# Side-chain recognition between an antibody Fv and a cyclic nucleotide-binding domain-containing protein

The target is a cyclic nucleotide-binding domain-containing protein from Alphaproteobacteria.

Target sequence: MTLDDEIENLKRIPLFSAFEPAALQLLAFSLETRLLRANEVLFRCGEESDGGFVLILGSVGLLTNGEKNVSHVVRPWALIGEMALVAPSRRPVTARAVEPSTVLKITRSFFHQLLEQHPGTAAQVHEFFRKRLMNFARHAASGLAGA

Starting Fv, with heavy chain (HC) and light chain (LC) each numbered sequentially: VH: EVQLQQSGPELVQPGASVKISCKTSGYFFLSLYIHWVKQSHGKSLEWIGGIAPRYGTTSYKQSFKDKATLTVDKSSSTAYMELNSLTSEDSAVYYCATPHLLYWGQGTLVTVSA VL: DILLTQSPAILSVSPGERVSFSCRASQSVDQDLHWFQQRINGSPRLLIEYTTLSVSGIPSRFSGSGSGTDFTLTINSVESEDIADYYCQQTYEEPSTFGSGTKLEIK

The two are predicted to dock like this:
């Protein structure tokens, strides 16, 4: 309910845990709320992305295109579609509310502007995504190395 | 890790009302969409409705719209369900559960004595 | 409302046996079918969500399968702690509904 409570919960999210206080406060104050009914689609596989979301209430299922099965259920204080914060891409999955849910929308343009204004935070974000890329490369290299 | 603690058993007369509490801990209350479920003796589970504590917004199964009222107290992290105009058909165990029925309260037995 | 029919009402098996629970929907619910366990005097416990997704902390002997109208919960090797009632639930269409349950007994 309070801004301070939202800031504390945003810090639970790894990407935001290292944000400078001013950047985190601006993020928390500026995010747009979107309410989802049960079974409402947040985005569909193949759609153009303009940012990511933070799930703050309820739960969201992630579905792969070509399969009707939910492959993962996201529960509150988690990012959905976070790679779209840093690069344009098509949605790799469909996201659908399991129950009445609320997300905070983070547009890529806002995220970029936030990082331009907060260089220390931008460094932390770059390091966060660099580590994720390195982990992906290790999994791919490990598979090749076994050959 | 979410824990849901419900109020104790109720023995009530027909026509009375009862208010069942569901106190949450171990998670941020305003993130928990809370469901209420009825289980009559020897019968299956029946969804009653749910409430989003953050906004106080509710959804009810049509058959319960005039029977149940869902509320929350944000300061105590507690959800409530009030059942009015009780009849013997309302005798059941009532559960709260969240999110998407992953964590359940222990249940509250309501017995409407004739 | 979508009717979920569970059969049989009672399953009686020996420890270590494989057992399967059936849930049939009156119309397609795609994969929006979930399974619960309820031990005597206990609260329901979510075992499997969305037909096949095992919930964290649920023993690997529990698995789910099916699609559309015909769904199965399987216990690979029954243990004495598995004595309970088992319910299916659909969330495809409001109102969400539950099946009538199957009681598992150990011989």
């Amino acid at each position: 309910m309070t801004l301070d409570d939202e800031i504390e919960n945003l810090k639970r999210i790894p990407l935001f845990s290292a944000f400078e206080p001013a950047a985190l406060q601006l993020l928390a104050f500026s995010l747009e709320t979107r309410l989802l009914r049960a079974n409402e689609v947040l985005f569909r596989c193949g759609e153009e992305s303009d940012g990511g979301f933070v799930l703050i209430l309820g739960s969201v299922g992630l579905l792969t295109n070509g399969e009707k099965n939910v492959s993962h259920v996201v529960r509150p204080w988690a990012l959905i579609g976070e790679m779209a914060l840093v690069a344009p891409s098509r949605r790799p999955v469909t996201a659908r509310a399991v129950e009445p849910s609320t997300v905070l929308k983070i547009t890529r343009s806002f995220f970029h502007q936030l990082l331009e204004q907060h260089p220390g935070t931008a460094a932390q974000v770059h390091e966060f995504f660099r580590k994720r890329l390195m982990n992906f490369a290790r999994h791919a290299a490990s598979g090749l190395a076994g050959a | 890790e979410v824990q849901l603690q419900q109020s104790g058993p109720e023995l009530v007369q027909p026509g009375a009302s009862v208010k069942i509490s569901c106190k949450t801990s171990g998670y941020f209350f305003l993130s928990l969409y809370i469901h209420w479920v009825k289980q009559s003796h020897g019968k299956s589970l029946e969804w009653i409705g749910g409430i989003a504590p953050r906004y106080g917004t509710t959804s009810y199964k049509q058959s319960f719209k005039d029977k149940a009222t869902l509320t929350v107290d944000k300061s105590s992290s507690t959800a409530y369900m009030e059942l009015n105009s009780l009849t013997s058909e309302d005798s059941a165990v009532y559960y709260c559960a969240t999110p998407h029925l992953l964590y359940w309260g222990q249940g509250t037995l309501v017995t409407v004595s004739a | 409302d979508i009717l979920l029919t569970q059969s049989p009402a009672i399953l009686s098996v020996s420890p270590g046996e494989r057992v399967s629970f059936s849930c049939r929907a009156s119309q397609s619910v795609d994969q929006d079918l979930h399974w619960f366990q309820q031990r005597i005097n206990g609260s329901p416990r979510l075992l499997i969500e969305y037909t096949t997704l095992s919930v964290s902390g649920i023993p690997s002997r529990f698995s789910g399968s099916g699609s559309g109208t015909d769904f199965t919960l399987t216990i690979n090797s029954v243990e004495s702690e598995d004595i309970a009632d088992y319910y299916c639930q659909q969330t495809y269409e409001e109102p969400s509904t539950f099946g009538s349950g199957t009681k598992l007994e150990i011989k």

All structures and effects on binding are computed, and none has been tested experimentally.

## Variant 1: HC Y33S/R54F

Upon HC Y33S/R54F, the complex is predicted to form far less readily than with the starting Fv, which remains the current lead. Y33 in CDR-H1 lies against target L57, E99 and P100, while R54 in CDR-H2 pairs with target E6 and contacts I56. Serine gives up a broad ring and phenylalanine a charge, but without a reliable model of the complex, neither can be singled out.

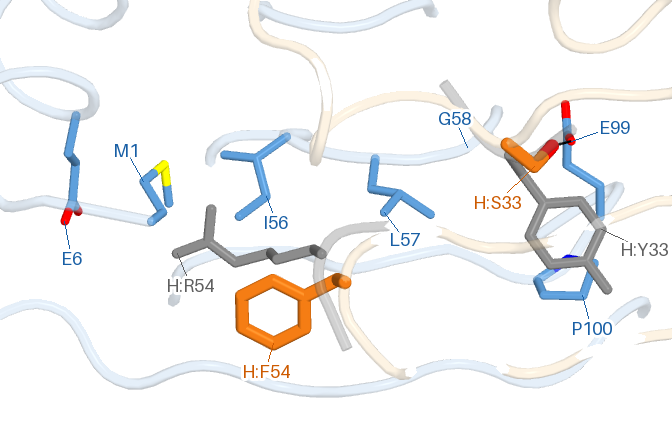
HC Y33S/R54F near target E6, I56, L57, E99 and P100, with old side chains gray, new ones orange and target residues blue. Dashes in these pictures mark polar contacts in a single prediction; the text follows the consensus of the predictions, so the two can differ.

## Variant 2: HC S31M

The HC S31M variant shows much poorer predicted binding. S31 in CDR-H1 hydrogen bonds to target W77 and the backbone of I56, touches P76, and pairs its own backbone with that of target G58. The variant cannot be placed with certainty; methionine lacks the hydroxyl and is probably too long for this close approach.

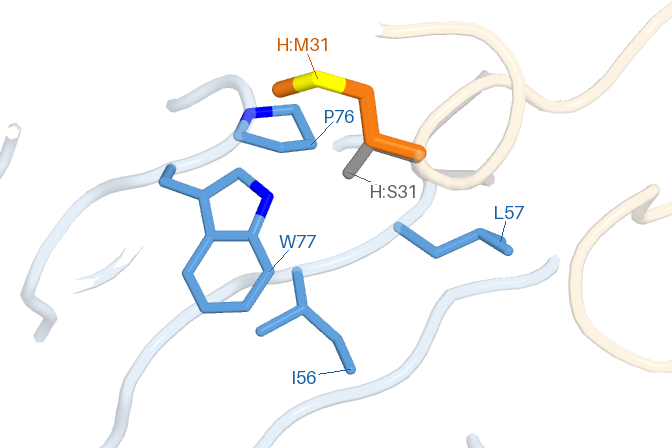
HC S31M beside target I56, L57, P76 and W77.

## Variant 3: HC Y27L/A52F

The HC Y27L/A52F mutant should bind far less avidly than the current lead. Y27 in CDR-H1 rests on target P76 and hydrogen bonds to its backbone, and A52 in CDR-H2 meets target L57. Leucine offers no side-chain hydrogen bond, and phenylalanine needs much more room than alanine. Either could be responsible, as no dependable bound structure emerges.

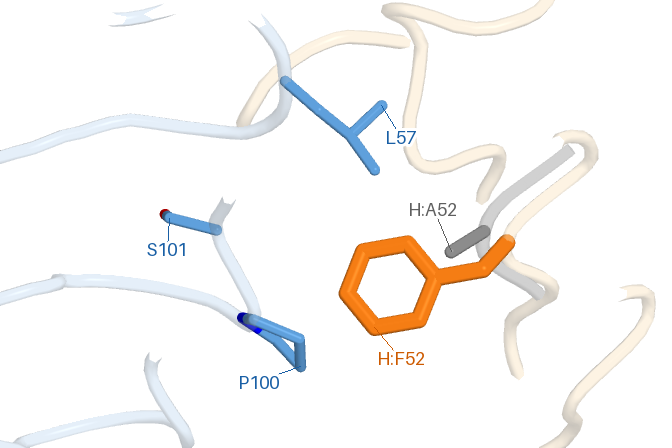
HC A52F near target L57, P100 and S101.

## Variant 4: HC F28L/Y33D

For HC F28L/Y33D, we'd expect binding to be much weaker than the current lead's. F28 in CDR-H1 covers target W77 and the helix residues D5 and N9, and leucine offers less surface. Aspartate at HC 33 would trade a ring for a negative charge beside target E99. Repulsion is plausible, but the docking is too uncertain to confirm it.

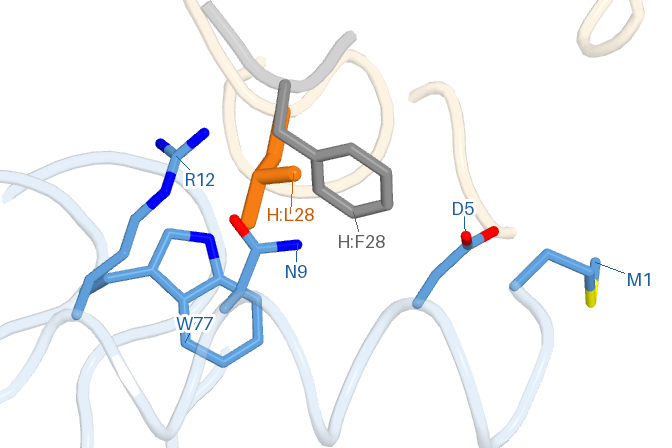
HC F28L, overlaid on the earlier design's pose, near target D5, N9 and W77.

## Variant 5: HC R54W/L102E

Upon HC R54W/L102E, the complex is predicted to form about as readily, and the current lead stands. W54 loses the salt bridge to target E6 but keeps contact with I56 and reaches M1. In CDR-H3, L102 only grazes target R75, whereas E102 forms a salt bridge with it. Gain and loss may cancel, or both exchanges may matter little.

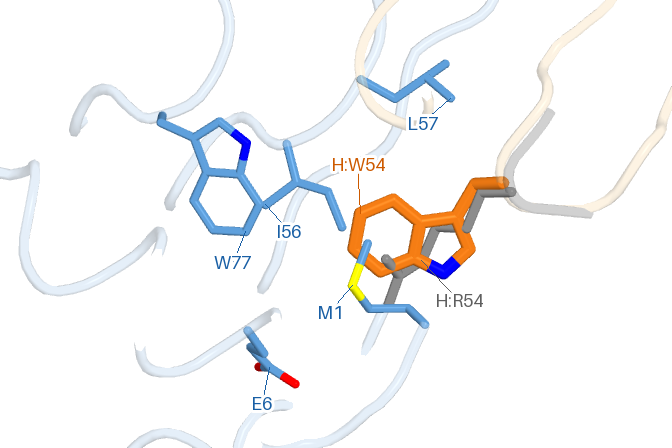
HC R54W near target M1, E6 and I56.

## Variant 6: HC F28T/L102Y

The HC F28T/L102Y variant shows poorer predicted binding. T28 hydrogen bonds to target N9 but gives up the ring's packing against D5, N9 and W77. Y102 merely brushes target V73, so it trades one marginal contact for another. The missing ring is the likelier cause, although the pair does not isolate it.

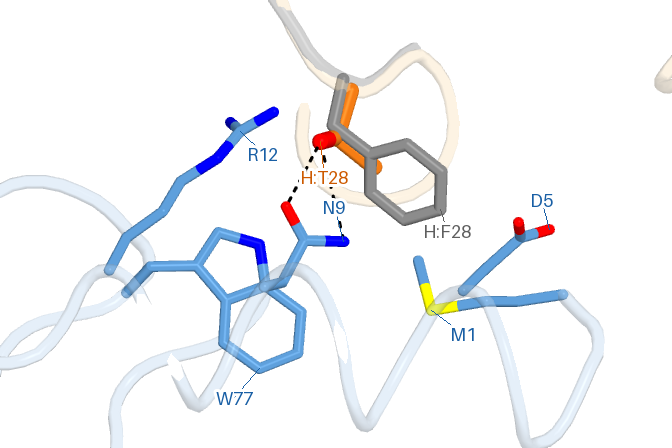
HC F28T near target D5, N9 and W77.

## Variant 7: HC Y55F/LC L53F

The HC Y55F/LC L53F mutant should bind far less avidly than the current lead. HC Y55 in CDR-H2 lies across target L35 and T102, and LC L53 in CDR-L2 meets target S71. One substitution removes a hydroxyl and the other adds bulk. No trustworthy complex results, and the original contacts do not explain so large an effect.

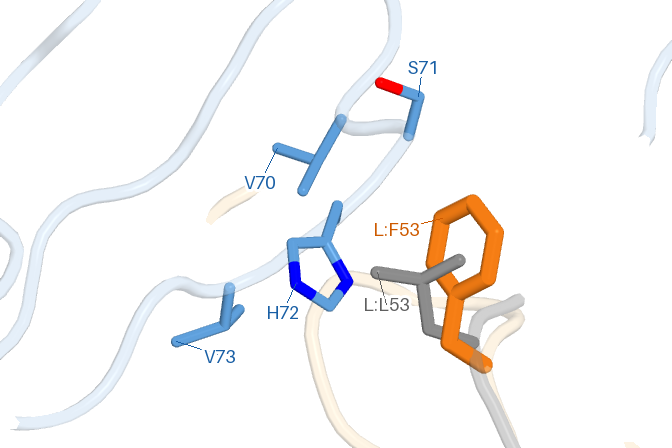
LC L53F beside target V70, S71, H72 and V73.

## Variant 8: HC F28Y/H100F

For HC F28Y/H100F, we'd expect binding to be much weaker than the current lead's. Y28 adds a hydroxyl to the ring facing the target helix. H100 in CDR-H3 contacts target V98 and hydrogen bonds through its backbone to E99; phenylalanine there is larger and nonpolar. The binding mode is unresolved, and this pair alone cannot separate the two effects.

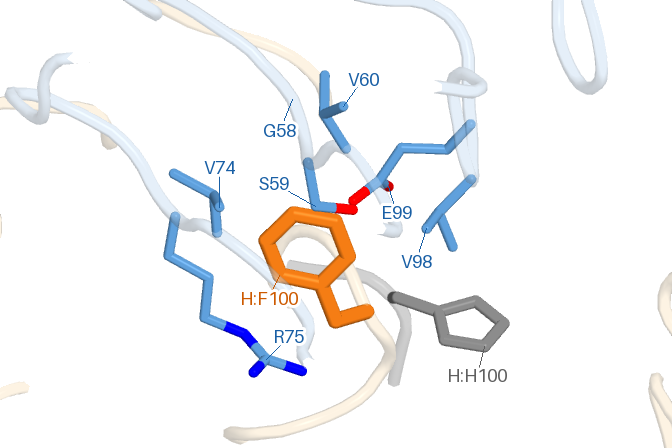
HC H100F, overlaid on the earlier design's pose, near target R75, V98 and E99.

## Variant 9: LC Y50W/L53K

Upon LC Y50W/L53K, the complex is predicted to form less readily. In CDR-L2, W50 covers the same target valines as tyrosine: V70, V73 and V98. K53 replaces leucine's packing against target S71 with glancing contacts along V70 to H72. The larger ring finds no new partner and the charge no counterpart, which may account for the decline.

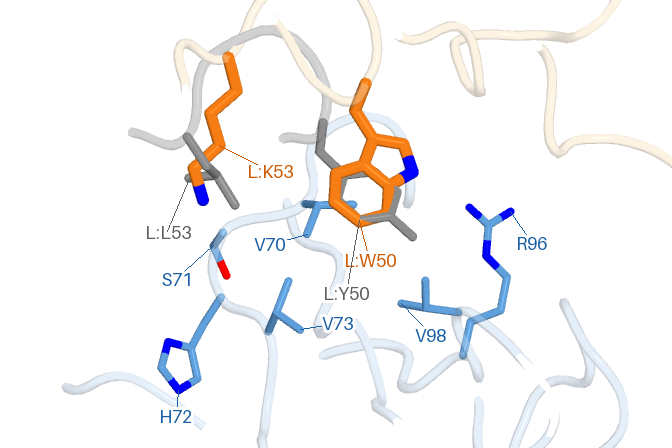
LC Y50W/L53K near target V70, S71, V73 and V98.

## Variant 10: HC L30P/Y33L

The HC L30P/Y33L variant shows poorer predicted binding. In CDR-H1, P30 only skims target M1, which leucine contacted fully, and L33 keeps target E99 and P100 but loses L57. HC A52 also leaves target L57, and the backbones of LC T91 and Y92 release target N39. Losses on both chains suggest that the Fv shifts, whether from proline's rigidity or the missing ring.

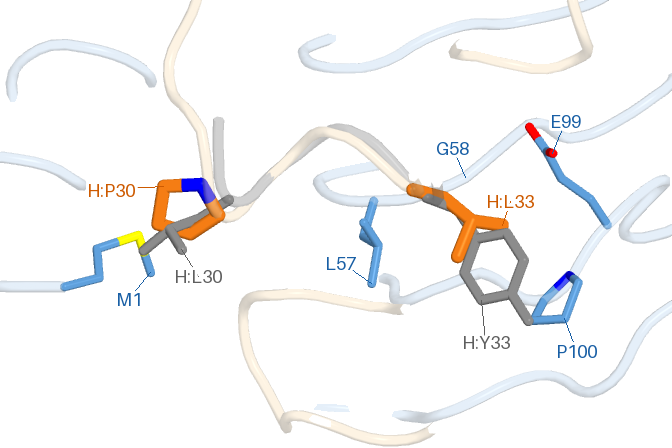
HC L30P/Y33L near target M1, L57, E99 and P100.

## Variant 11: HC F28Y

The HC F28Y mutant should bind more avidly than the current lead, and takes its place. Y28 keeps the ring contacts with target D5, N9 and W77 and adds packing and a hydrogen bond to E6. A hydroxyl appears to suit this acidic helix, even though HC Y27 loses its bond to target P76 and HC Y33 its contact with L57. The result also points to H100F as the likely liability in variant 8.

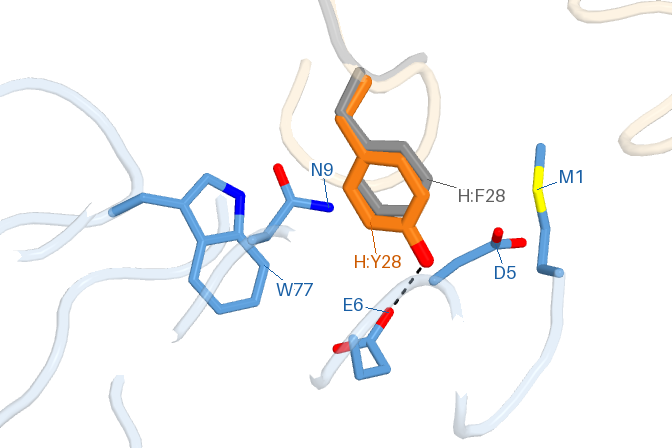
HC F28Y beside target D5, E6, N9 and W77.

## Variant 12: HC H100N/LC Q31F

For HC H100N/LC Q31F, we'd expect binding to be stronger than the current lead's, and both substitutions are carried forward. HC H100, which in the lead touches target V98 and makes a backbone hydrogen bond to R75, becomes an asparagine whose backbone bonds to target E99. In CDR-L1, F31 lies against target K68 and N69, where glutamine scarcely reached N69. HC Y27 also regains its bond to target P76. A compact residue in CDR-H3, added surface in CDR-L1, or both may be responsible.

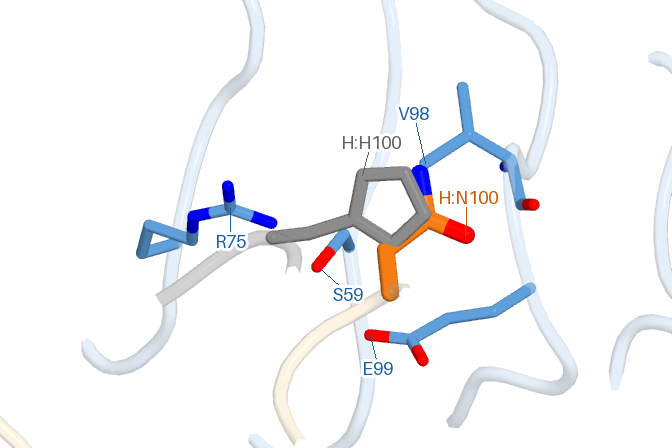
HC H100N near target R75, V98 and E99.

## Variant 13: LC Y92D

Upon LC Y92D, the complex is predicted to form about as readily, so the current lead keeps its tyrosine. This CDR-L3 position hydrogen bonds to target N39 through its backbone both before and after. A main-chain contact can survive a drastic change of side chain, which probably explains the indifference.

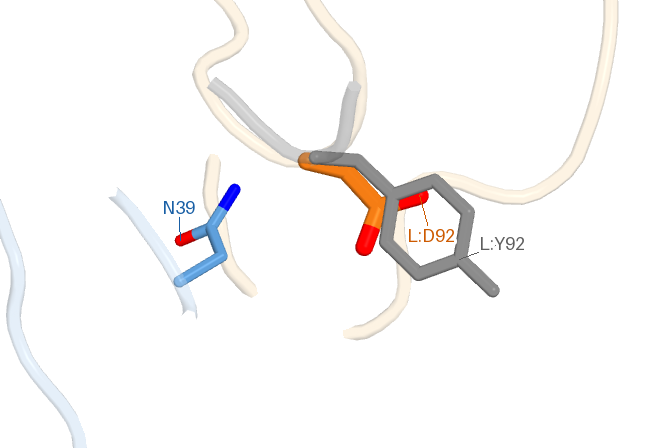
LC Y92D beside target N39.

## Variant 14: HC R54L/P99L

The HC R54L/P99L variant shows better predicted binding and becomes the current lead. L54 exchanges the salt bridge with target E6 and contact with L57 for packing against M1. In CDR-H3, P99 touches only target R75, while L99 also reaches P76 and forms a backbone hydrogen bond to R75. Replacing proline frees a backbone NH and relaxes the loop, which may help, although neither substitution is isolated. HC Y28 meanwhile moves its hydrogen bond from target E6 to D5.

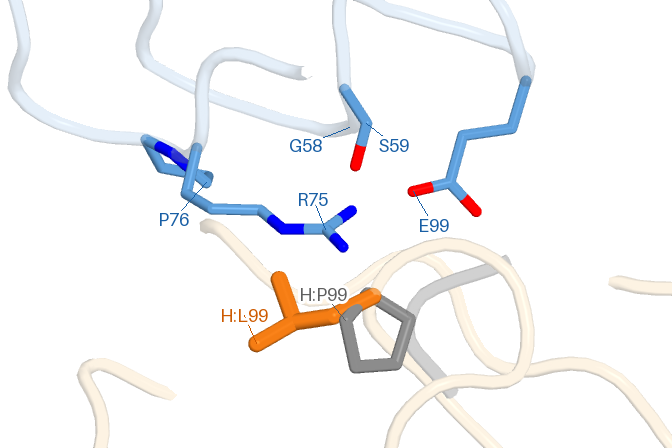
HC P99L near target R75, P76 and E99.

## Variant 15: HC S31M/L54F

The HC S31M/L54F mutant should bind far less avidly than the current lead. F54 contacts target M1 just as leucine does. M31, however, retains only contact with target W77 and loses the hydrogen bonds to I56, G58 and W77, while HC Y28 and L30 part from target M1. Given variant 2, methionine is the main suspect.

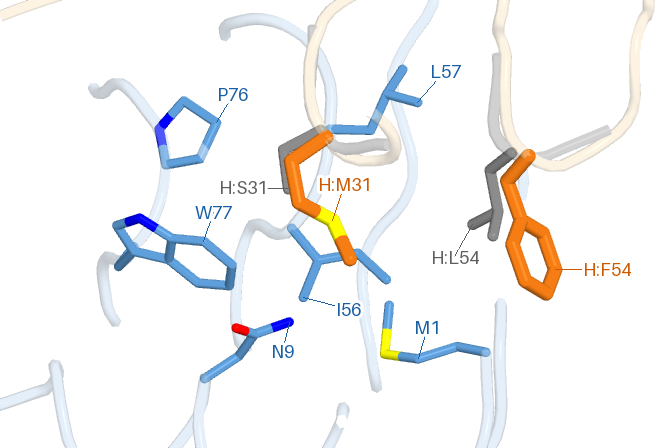
HC S31M/L54F near target M1, I56, P76 and W77.

## Variant 16: HC L102R

For HC L102R, we'd expect binding to be on par with the current lead's, which is retained. Where leucine hardly meets target R75, arginine brings a like charge close to it. HC L99 loses its hydrogen bond to that residue, but HC Y103 gains one. Together with variant 5, this suggests a peripheral position that accommodates either charge.

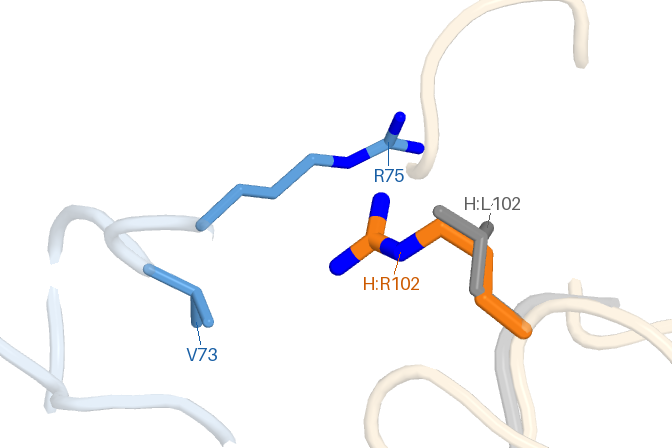
HC L102R near target V73 and R75.

## Variant 17: HC S31M

Upon HC S31M, now made in the current lead, the complex is predicted to form far less readily. M31 keeps the backbone bond with target G58 and touches P76 and W77, but the hydrogen bonds to I56 and W77 disappear. HC Y27 and L99 lose their packing on target P76, and HC Y28 on N9. The longer side chain seems to displace its neighbours as well as forfeiting serine's bonds.

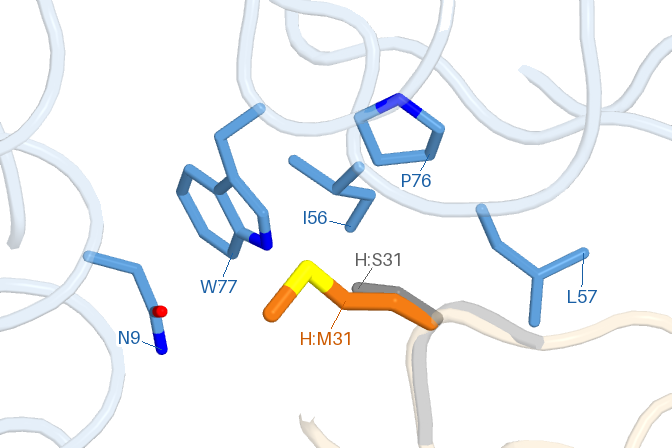
HC S31M near target N9, I56, P76 and W77.

## The resulting Fv

The best design is variant 14, carrying HC F28Y/R54L/P99L/H100N and LC Q31F. Its interface is modelled with confidence, and its predicted binding is far better than that of the starting Fv.

Final sequence: VH: EVQLQQSGPELVQPGASVKISCKTSGYYFLSLYIHWVKQSHGKSLEWIGGIAPLYGTTSYKQSFKDKATLTVDKSSSTAYMELNSLTSEDSAVYYCATLNLLYWGQGTLVTVSA VL: DILLTQSPAILSVSPGERVSFSCRASQSVDFDLHWFQQRINGSPRLLIEYTTLSVSGIPSRFSGSGSGTDFTLTINSVESEDIADYYCQQTYEEPSTFGSGTKLEIK

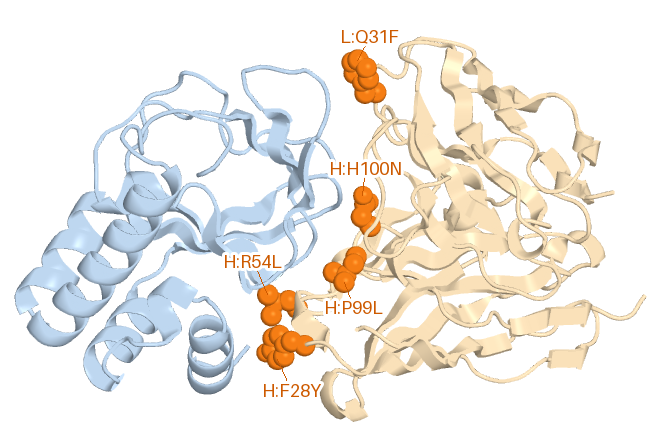
The whole final complex, with the target pale blue, the Fv pale orange and side chains that differ from the start as orange spheres.

## What the target wants from a binder

The predictions favor an interface built around CDR-H1. HC 31 needs a small hydrogen-bonding side chain, serine here, against target I56, G58 and W77. HC 28 does best with tyrosine, combining a ring for target W77 with a hydroxyl for the acidic helix. HC Y27, L30 and Y33 are worth keeping on target P76, M1 and P100, although they were changed only in pairs.

In CDR-H3, the favored design has leucine at HC 99 against target R75 and P76, and a compact polar residue at HC 100 by V98 and E99. It places aromatic rings at HC 55 (target L35, T102), LC 31 (K68, N69) and LC 50 (V70, V98). It also retains untested polar links: HC H35 to target E99, LC D32 to R96 and LC E49 to R75. The salt bridge from HC 54 appears dispensable, and HC 102 and LC 92 seem tolerant.

The clearest thing to avoid is methionine at HC 31. Evidence from paired substitutions also argues against phenylalanine at HC 100, removing the rings at HC 28 or 33, and enlarging HC A52 or LC L53.